Mutating an antibody Fv against a HigA family antidote protein

Target, an addiction module antidote protein of the HigA family from Chloroflexota (possibly one domain of it): MVDRKQTRTYPYCPDYATPPGYVLQDHIEAKGLTPVEFARKHSLATELIEGVIAGSAPIDEELAAIFGSEFSLEASFWLRAEADYRRRLEQKATNAAAD

Starting antibody Fv: VH: QVQLPESGPRLVKPSETLSLTCSVSGESISNSSYSWTWIRQHPGKGLEWIGNIDHRGSTNYSPSLKTRLTISIDTSKNQFYLRLNSATAADTAVYYCARSRVMKFGGEAQPHGIRVWGQGTTVTVSS VL: DIVMTQSPLSLPVTPGEPASISCRSSQSLGVDDFFALLDWYLQKPGQSPQLLIYLGFIRLSGVPDRFSGSGSGTYFTLKISRVEAEDVGVYYCMQDVQLPFTFGQGTKVEIK

This is the structural model for those sequences.
Amino acid sequence: MVDRKQTRTYPYCPDYATPPGYVLQDHIEAKGLTPVEFARKHSLATELIEGVIAGSAPIDEELAAIFGSEFSLEASFWLRAEADYRRRLEQKATNAAAD
Amino acid sequence: QVQLPESGPRLVKPSETLSLTCSVSGESISNSSYSWTWIRQHPGKGLEWIGNIDHRGSTNYSPSLKTRLTISIDTSKNQFYLRLNSATAADTAVYYCARSRVMKFGGEAQPHGIRVWGQGTTVTVSS
Amino acid sequence: DIVMTQSPLSLPVTPGEPASISCRSSQSLGVDDFFALLDWYLQKPGQSPQLLIYLGFIRLSGVPDRFSGSGSGTYFTLKISRVEAEDVGVYYCMQDVQLPFTFGQGTKVEIK
């Protein structure tokens, strides 16, 4: 089957917010694990890890410590990335309300 | 283990259509976390992004190729395709298929990074 | 189109020594205060390109820690703290801020 759908995606926007879960997913996959297996390894709920990957669940100090012990990126990286992401989301929500 | 072999004719005559297939194995092409990408590398030159497609058939094309370019997907065969009409000698290159991660924010999906590359296939456009 | 300009285009190195490659963009690649939409790829001789660093400085898992990325705005650097023989090849930066995604011209790293 040949799909001739000619659709354009919008250009990337500089005020775009990058969830730290984008990085987390790469690191879990590099360990040869699924998010489910990673969650089980650390006695965490699967939906928590999947939520972090999607950007819907926060990274707290406990999760940051787990990630720092498992991966080369320290706990402080994960906490800073999380703080930046939440600040950007809040800023985008404020801008959208003003429009 | 994800693999992305490219296939198609290695010699294309000028004015004819360059057609390539990427056969995805080790992963479903319907996975919404990924965007499927074509890149080429010209002799003695660098890399050029051609375009991409997601599992729903949504495409992005390089503006310089857009008028001749079609990228399509067949999820039932786990394949995606490159078609470049009106081929010229300037289209001689190594063609790679590749997989990009998609970052989702606010319901929008945008491809980032080219994480997995095929081994490449050389296409020569010559009489 | 965002123009990506690499320097140098050719980089002969001695194993054990550091190496540095720069990439300049015609427009800012920063999308937030923390990340930039800039990748670094290595194409070893006879191989397909491979991603080394994304989001400006994040090493893809499995990439040796002798590789590091830095920079912001329009100027970025890839550093190899101690070059090894396996590090030879052509290095490319790429922006994925806006379409079309564009690569630098490449920097060929080779042993003296």

Residues are numbered sequentially along each chain, and antibody residues are marked heavy or light. All structures and binding effects here are computed predictions, and none has been measured.

The site spans a target loop around Y16 to P19, a helix carrying Y22 and D26, and a helical stretch from F77 to K92. At the start, CDR-H3 lies along the loop and the first helix, where heavy R101 and R115 both contact target Y22 and form salt bridges with D26. Light Y54 meets the same pair. Light F34, F35, L55, F57 and I58 cover a largely nonpolar patch that includes target T18, V23, F77 and A81. Each round mutates the running best, initially this starting design.

1. Light L55I in the binder: likely a poorer binder than the running best. The CDR-L2 leucine rests against target T18 and Y22, whereas isoleucine only grazes them and V23, and light F57 loses its contact with target F77. The two side chains are equally large and greasy, so the likely problem is shape: isoleucine branches closer to the backbone and seems to fill this spot less well. The leucine stays.

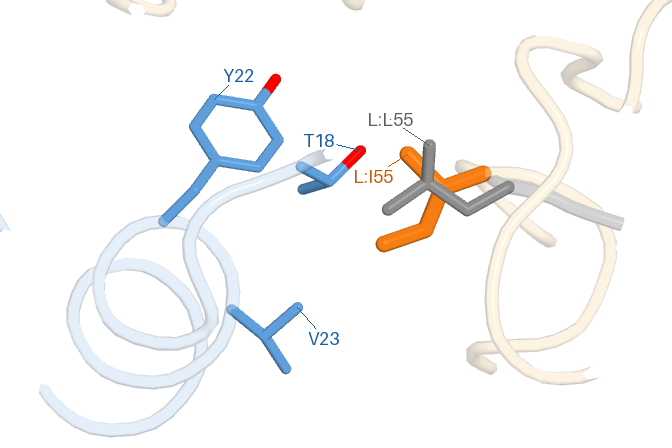
Light L55I near target T18, Y22 and V23, with the old side chain in gray, the new one in orange and target residues in blue. Here and below, any dashes link polar atoms that lie close in one sampled model; a bond that most other predictions lack is treated as absent in the text.

2. Incorporating heavy S33A with light G30L, D32E and S61D is predicted to reduce affinity sharply. The variant cannot be placed reliably on the target, so there are no new contacts to read. Beforehand, the two serines only brush target Q25 and A30, light G30 has no consistent partner, and light D32 sits near the like-charged target D84. Replacing a glycine could distort CDR-L1, but no single mutation can be blamed, and all are dropped.

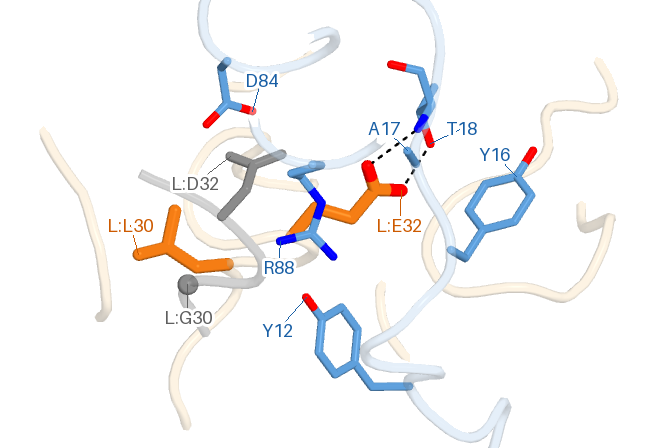
Light D32E and G30L with target Y12, Y16, A17, T18, D84 and R88.

3. Here's my read on light F34W: probably a loss in affinity. The CDR-L1 phenylalanine lies against target F77, R80, A81 and D84. Tryptophan gives up D84 and the whole pose shifts, with light D32 gaining a salt bridge to target R88 and heavy F105 leaving target A17. I suspect the larger ring is too bulky to sit against this helix without moving the antibody. It is not kept.

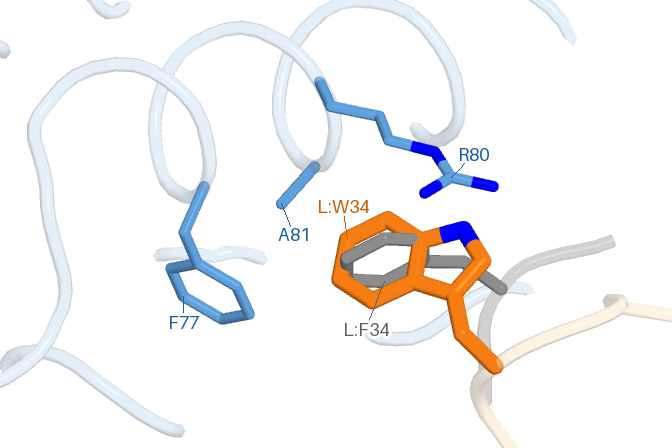
Light F34W with target F77, R80 and A81, the old binder laid onto the new pose.

4. Our model suggests that heavy Y34Q with light Y54N, L55R and I58Y severely hinders recognition of the target. No dependable binding arrangement emerges. Heavy Y34 only skims target E29, but the others are well engaged: the framework residue light Y54 touches target Y22 and hydrogen bonds to D26, light L55 covers T18 and Y22, and light I58 covers V23 and F77. Putting charged and polar groups into this snug surface is plausibly costly, though their separate effects are unknown. The starting design stands.

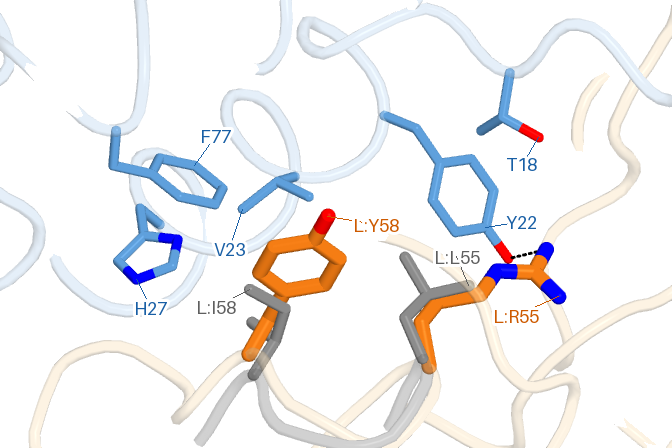
Light I58Y and L55R with target T18, Y22, V23, H27 and F77.

5. Assessed together, heavy F105Y and R115H with light Y54F and D96F are predicted to underperform the running best by a wide margin. Heavy Y105 hydrogen bonds to target D15 but leaves Y16 and L89. Heavy H115 trades arginine's salt bridge with target D26 for a hydrogen bond and loses the one to Y22. Light F54 touches more of that helix but has no hydroxyl to offer D26, and light 96 stays disengaged. New polar contacts from heavy Y34 and R99 to target E29 do not rescue the set, which is discarded. Weaker pairing with D26 is my best guess at the cause.

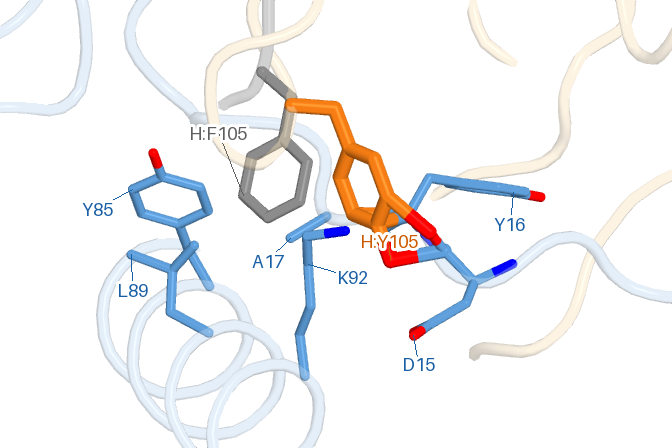
Heavy F105Y with target D15, Y16, A17, Y85, L89 and K92.

6. Heavy S33A, T59S, Y61F and R115G in the binder: likely a poorer binder than the running best. The first three give up only glancing contacts, with target Q25 and the segment from K5 to R8. Glycine at heavy 115 removes the salt bridge to target D26 along with the hydrogen bond and packing at Y22. That makes it the natural suspect, although it is not tested alone. None is carried forward.

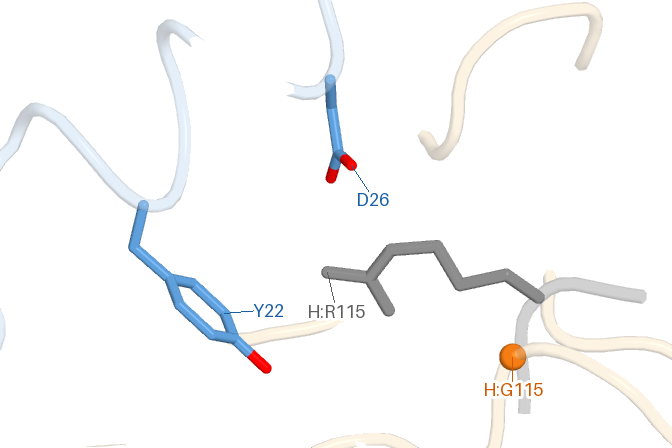
Heavy R115G with target Y22 and D26.

7. Incorporating light D32Y, F34E, F35W and I58M is expected to reduce affinity greatly. The prediction does not settle on a complex. Light F34, F35 and I58 all normally touch target F77, and F35 also reaches T18 and A81. A glutamate at light 34 would bring negative charge toward target D84, and tryptophan at light 35 might crowd the patch. Either could outweigh removing the like charge at light 32, but both ideas are conjecture. The set is dropped.

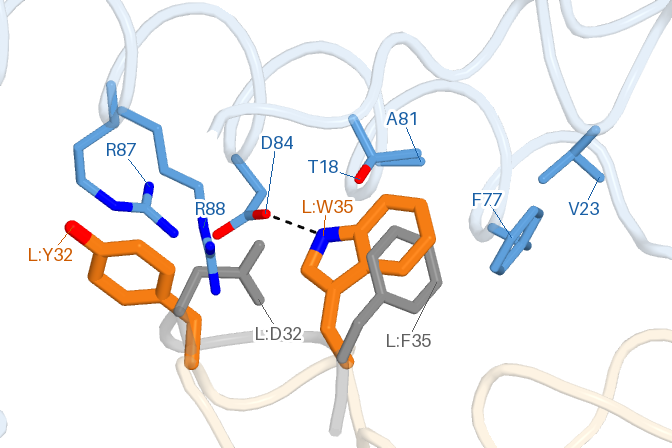
Light D32Y and F35W with target T18, V23, F77, A81, D84, R87 and R88.

8. My read on heavy K104Y: probably no real difference in affinity. Lysine and tyrosine alike only brush target P19, while light V31 picks up a contact with target D15. This CDR-H3 side chain seems too little engaged for the swap from charge to ring to matter. The lysine is retained.

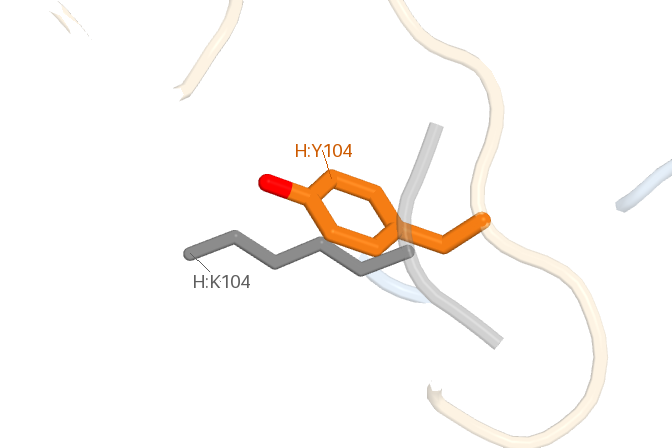
Heavy K104Y, with no target residue close enough to be drawn.

9. Our model suggests that heavy G106P enhances recognition of the target. The glycine has no lasting contact, whereas proline sits against target L89, and the pose shifts. Proline supplies a small nonpolar surface to match the leucine and may also stiffen the tip of CDR-H3, reducing the cost of ordering it. The gain belongs to this one mutation, and the variant becomes the running best.

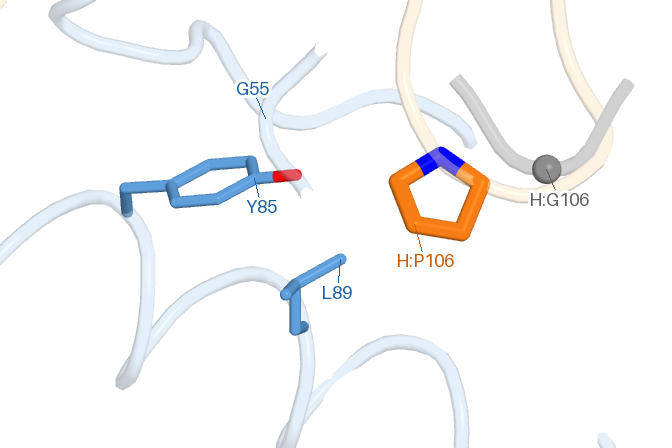
Heavy G106P with target G55, Y85 and L89.

10. With heavy K104S and light D32P, I58T and S61R assessed together, the binder is predicted to fall far short of the running best. Its position on the target is too uncertain to interpret. Of the original residues, only light I58 is firmly engaged, against target V23 and F77; the rest make fringe contacts. A smaller, polar threonine may suit that patch poorly, or proline may bend CDR-L1 out of shape. The running best is unchanged.

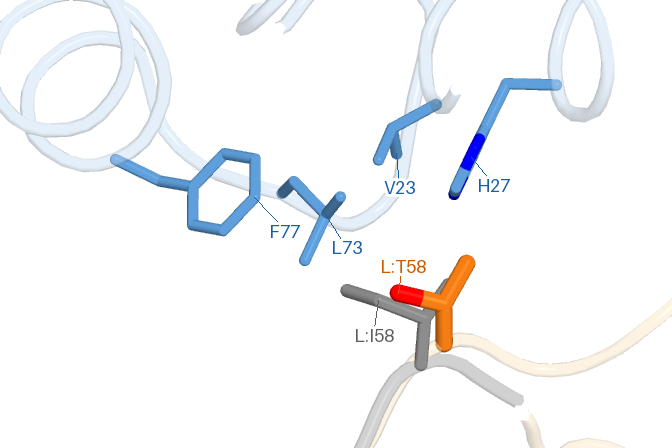
Light I58T with target V23, H27, L73 and F77.

11. Heavy F105Y in the binder: likely on par with the running best. In the current pose, phenylalanine touches target Y16 and A17. Tyrosine keeps A17 and trades Y16 for P19, Y85, L89 and K92, while heavy R115 loses its packing against target Y22. The broader reach brings no predicted gain, so phenylalanine stays. This hints that the other mutations drove the loss in round 5, although the background there lacked heavy P106.

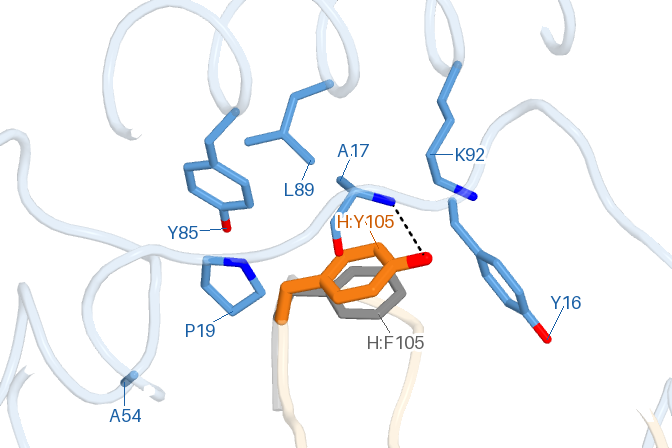
Heavy F105Y with target Y16, A17, P19, A54, Y85, L89 and K92.

12. Incorporating heavy H112R and R115K with light V31D and F34I is predicted to boost affinity. Light V31 has no stable partner in the running best, but aspartate there touches target C13 and forms a salt bridge with R88, as light D32 now does too. Light I34 stays against target R80, A81 and D84, losing F77 and a backbone hydrogen bond to D84; light F57 also leaves F77. Heavy R112 keeps histidine's contacts with target Y22. Heavy K115 preserves the bonds to target Y22 and D26, though not the packing, and heavy R101 gains hydrogen bonds to Y22 and Q25. Charge pairing at R88 is an attractive explanation, but the credit belongs to the group, which is carried forward whole.

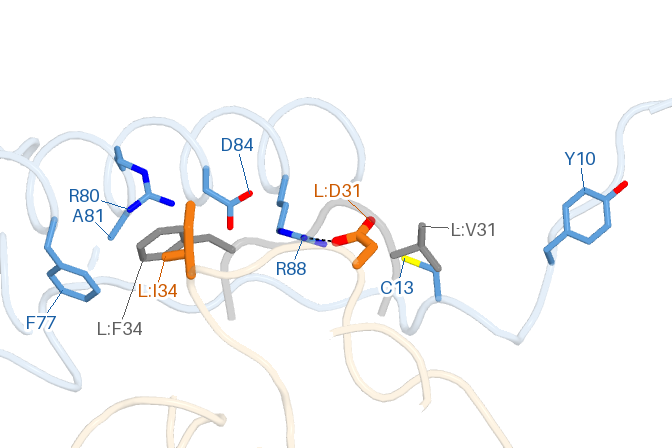
Light F34I and V31D with target Y10, C13, F77, R80, A81, D84 and R88.

13. Here's my read on heavy K104Q with light I34D, F35R and Y54I: probably a large loss in affinity. No trustworthy model of the complex results. Heavy K104 is peripheral, but light I34 lies against target A81 and D84, and light F35 covers target T18, V23, F77 and A81. Charges at these positions would face nonpolar surface or, for the aspartate, another acid. Isoleucine also cannot make light Y54's hydrogen bond to target D26. Any of these could contribute, and all are rejected.

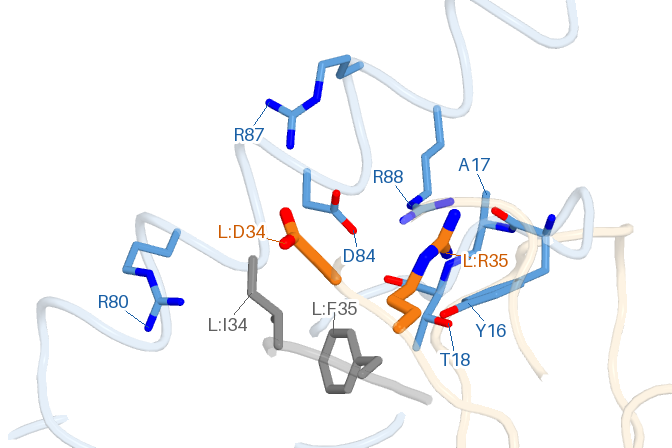
Light F35R and I34D with target Y16, A17, T18, R80, D84, R87 and R88, the variant laid onto the earlier design's pose.

14. Our model suggests that light A36K hinders recognition of the target. The CDR-L1 alanine just grazes target Y16, and lysine finds no consistent partner, yet the pose shifts. Light D31 loses its salt bridge to target R88, and heavy K115 its hydrogen bond to Y22. Light I34 reaches target F77, and light D33 picks up R88 but also comes close to the like-charged D84. The harm looks indirect, perhaps because the long, positive side chain rearranges this acidic loop. The alanine stays.

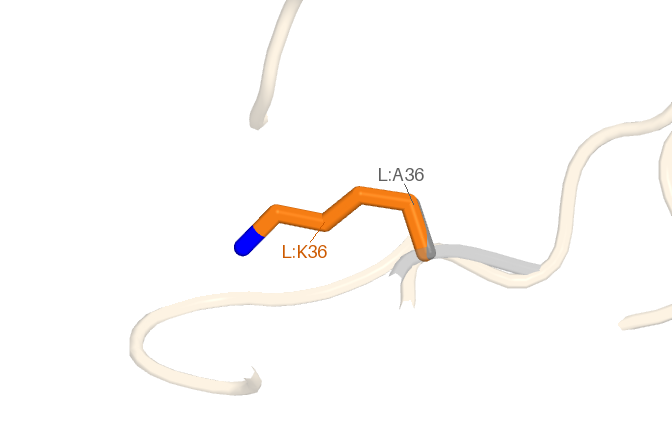
Light A36K, the old binder laid onto the new pose, with no target residue close enough to be drawn.

15. Assessed with light S28P, the binder is predicted to perform like the running best. Serine and proline both lie against target Y12, so this edge of CDR-L1 appears to accept either. Unlike the proline in round 9, this one reaches no new partner, and it is not adopted.

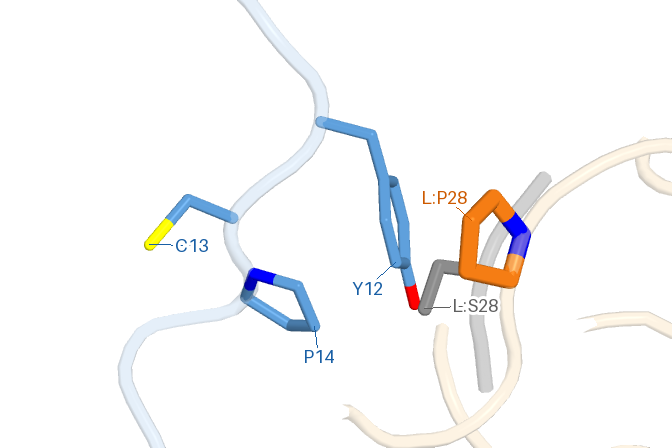
Light S28P with target Y12, C13 and P14.

16. Light I34V in the binder: likely on par with the running best. The shorter valine keeps target A81 but lets go of R80 and D84. Light D33 loses its salt bridge to target R80, and light F35 its backbone hydrogen bond to Y16. Meanwhile heavy M103 gains target Y16, and heavy Q110 and P111 reach Y10. These changes may roughly cancel, and isoleucine is retained.

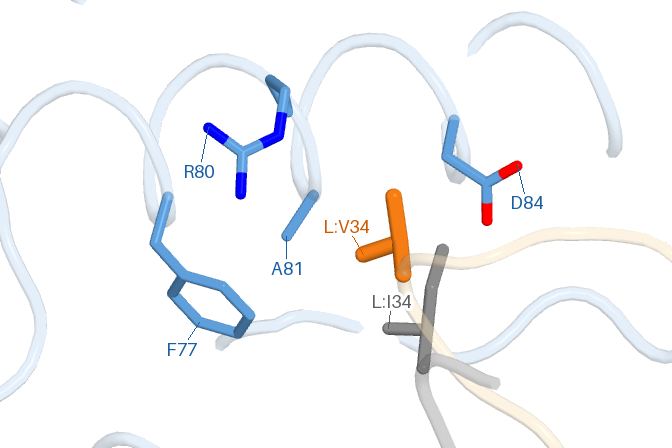
Light I34V with target F77, R80, A81 and D84.

The overall best is the round 12 design, carrying heavy G106P, H112R and R115K with light V31D and F34I. It is predicted to bind far better than the start, and its interface is modelled with confidence.

Final antibody Fv: VH: QVQLPESGPRLVKPSETLSLTCSVSGESISNSSYSWTWIRQHPGKGLEWIGNIDHRGSTNYSPSLKTRLTISIDTSKNQFYLRLNSATAADTAVYYCARSRVMKFPGEAQPRGIKVWGQGTTVTVSS VL: DIVMTQSPLSLPVTPGEPASISCRSSQSLGDDDIFALLDWYLQKPGQSPQLLIYLGFIRLSGVPDRFSGSGSGTYFTLKISRVEAEDVGVYYCMQDVQLPFTFGQGTKVEIK

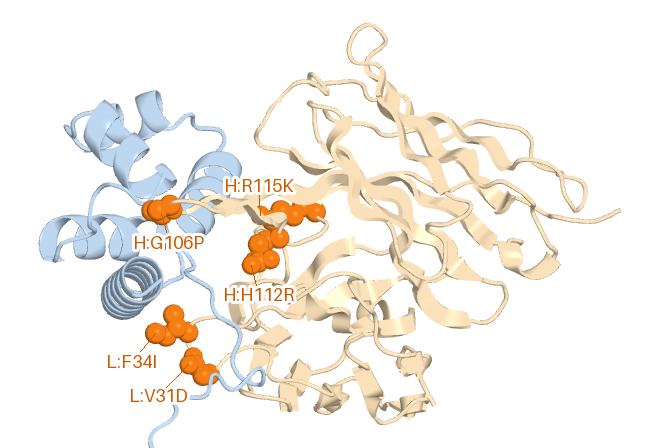
The whole final complex, with the target in pale blue, the binder in pale orange and side chains that differ from the start as orange spheres.

Around target Y22 and D26, the predictions favor positive charge and hydrogen bond donors: heavy R101, arginine or lysine at heavy 115, and the hydroxyl of light Y54. Heavy M103 and R112 add further contact with Y22. On the patch formed by target T18, V23, F77 and A81, they favor well-fitted nonpolar side chains, namely light F35, L55 and I58. Light 34 accepts phenylalanine, isoleucine or valine.

Along the target's long helical stretch, the best design pairs light D31 and D32 with R88, light D33 with R80, and heavy E108 with K92, though none of these pairs is tested alone. Proline at heavy 106, against target L89, is the one individually demonstrated predicted gain, and heavy 105 beside it takes either phenylalanine or tyrosine.

The predictions argue against isoleucine at light 55, tryptophan at light 34 and lysine at light 36. They also disfavor putting charges on the nonpolar patch or stripping target D26 of its partners, although that evidence comes only from mutations made in groups.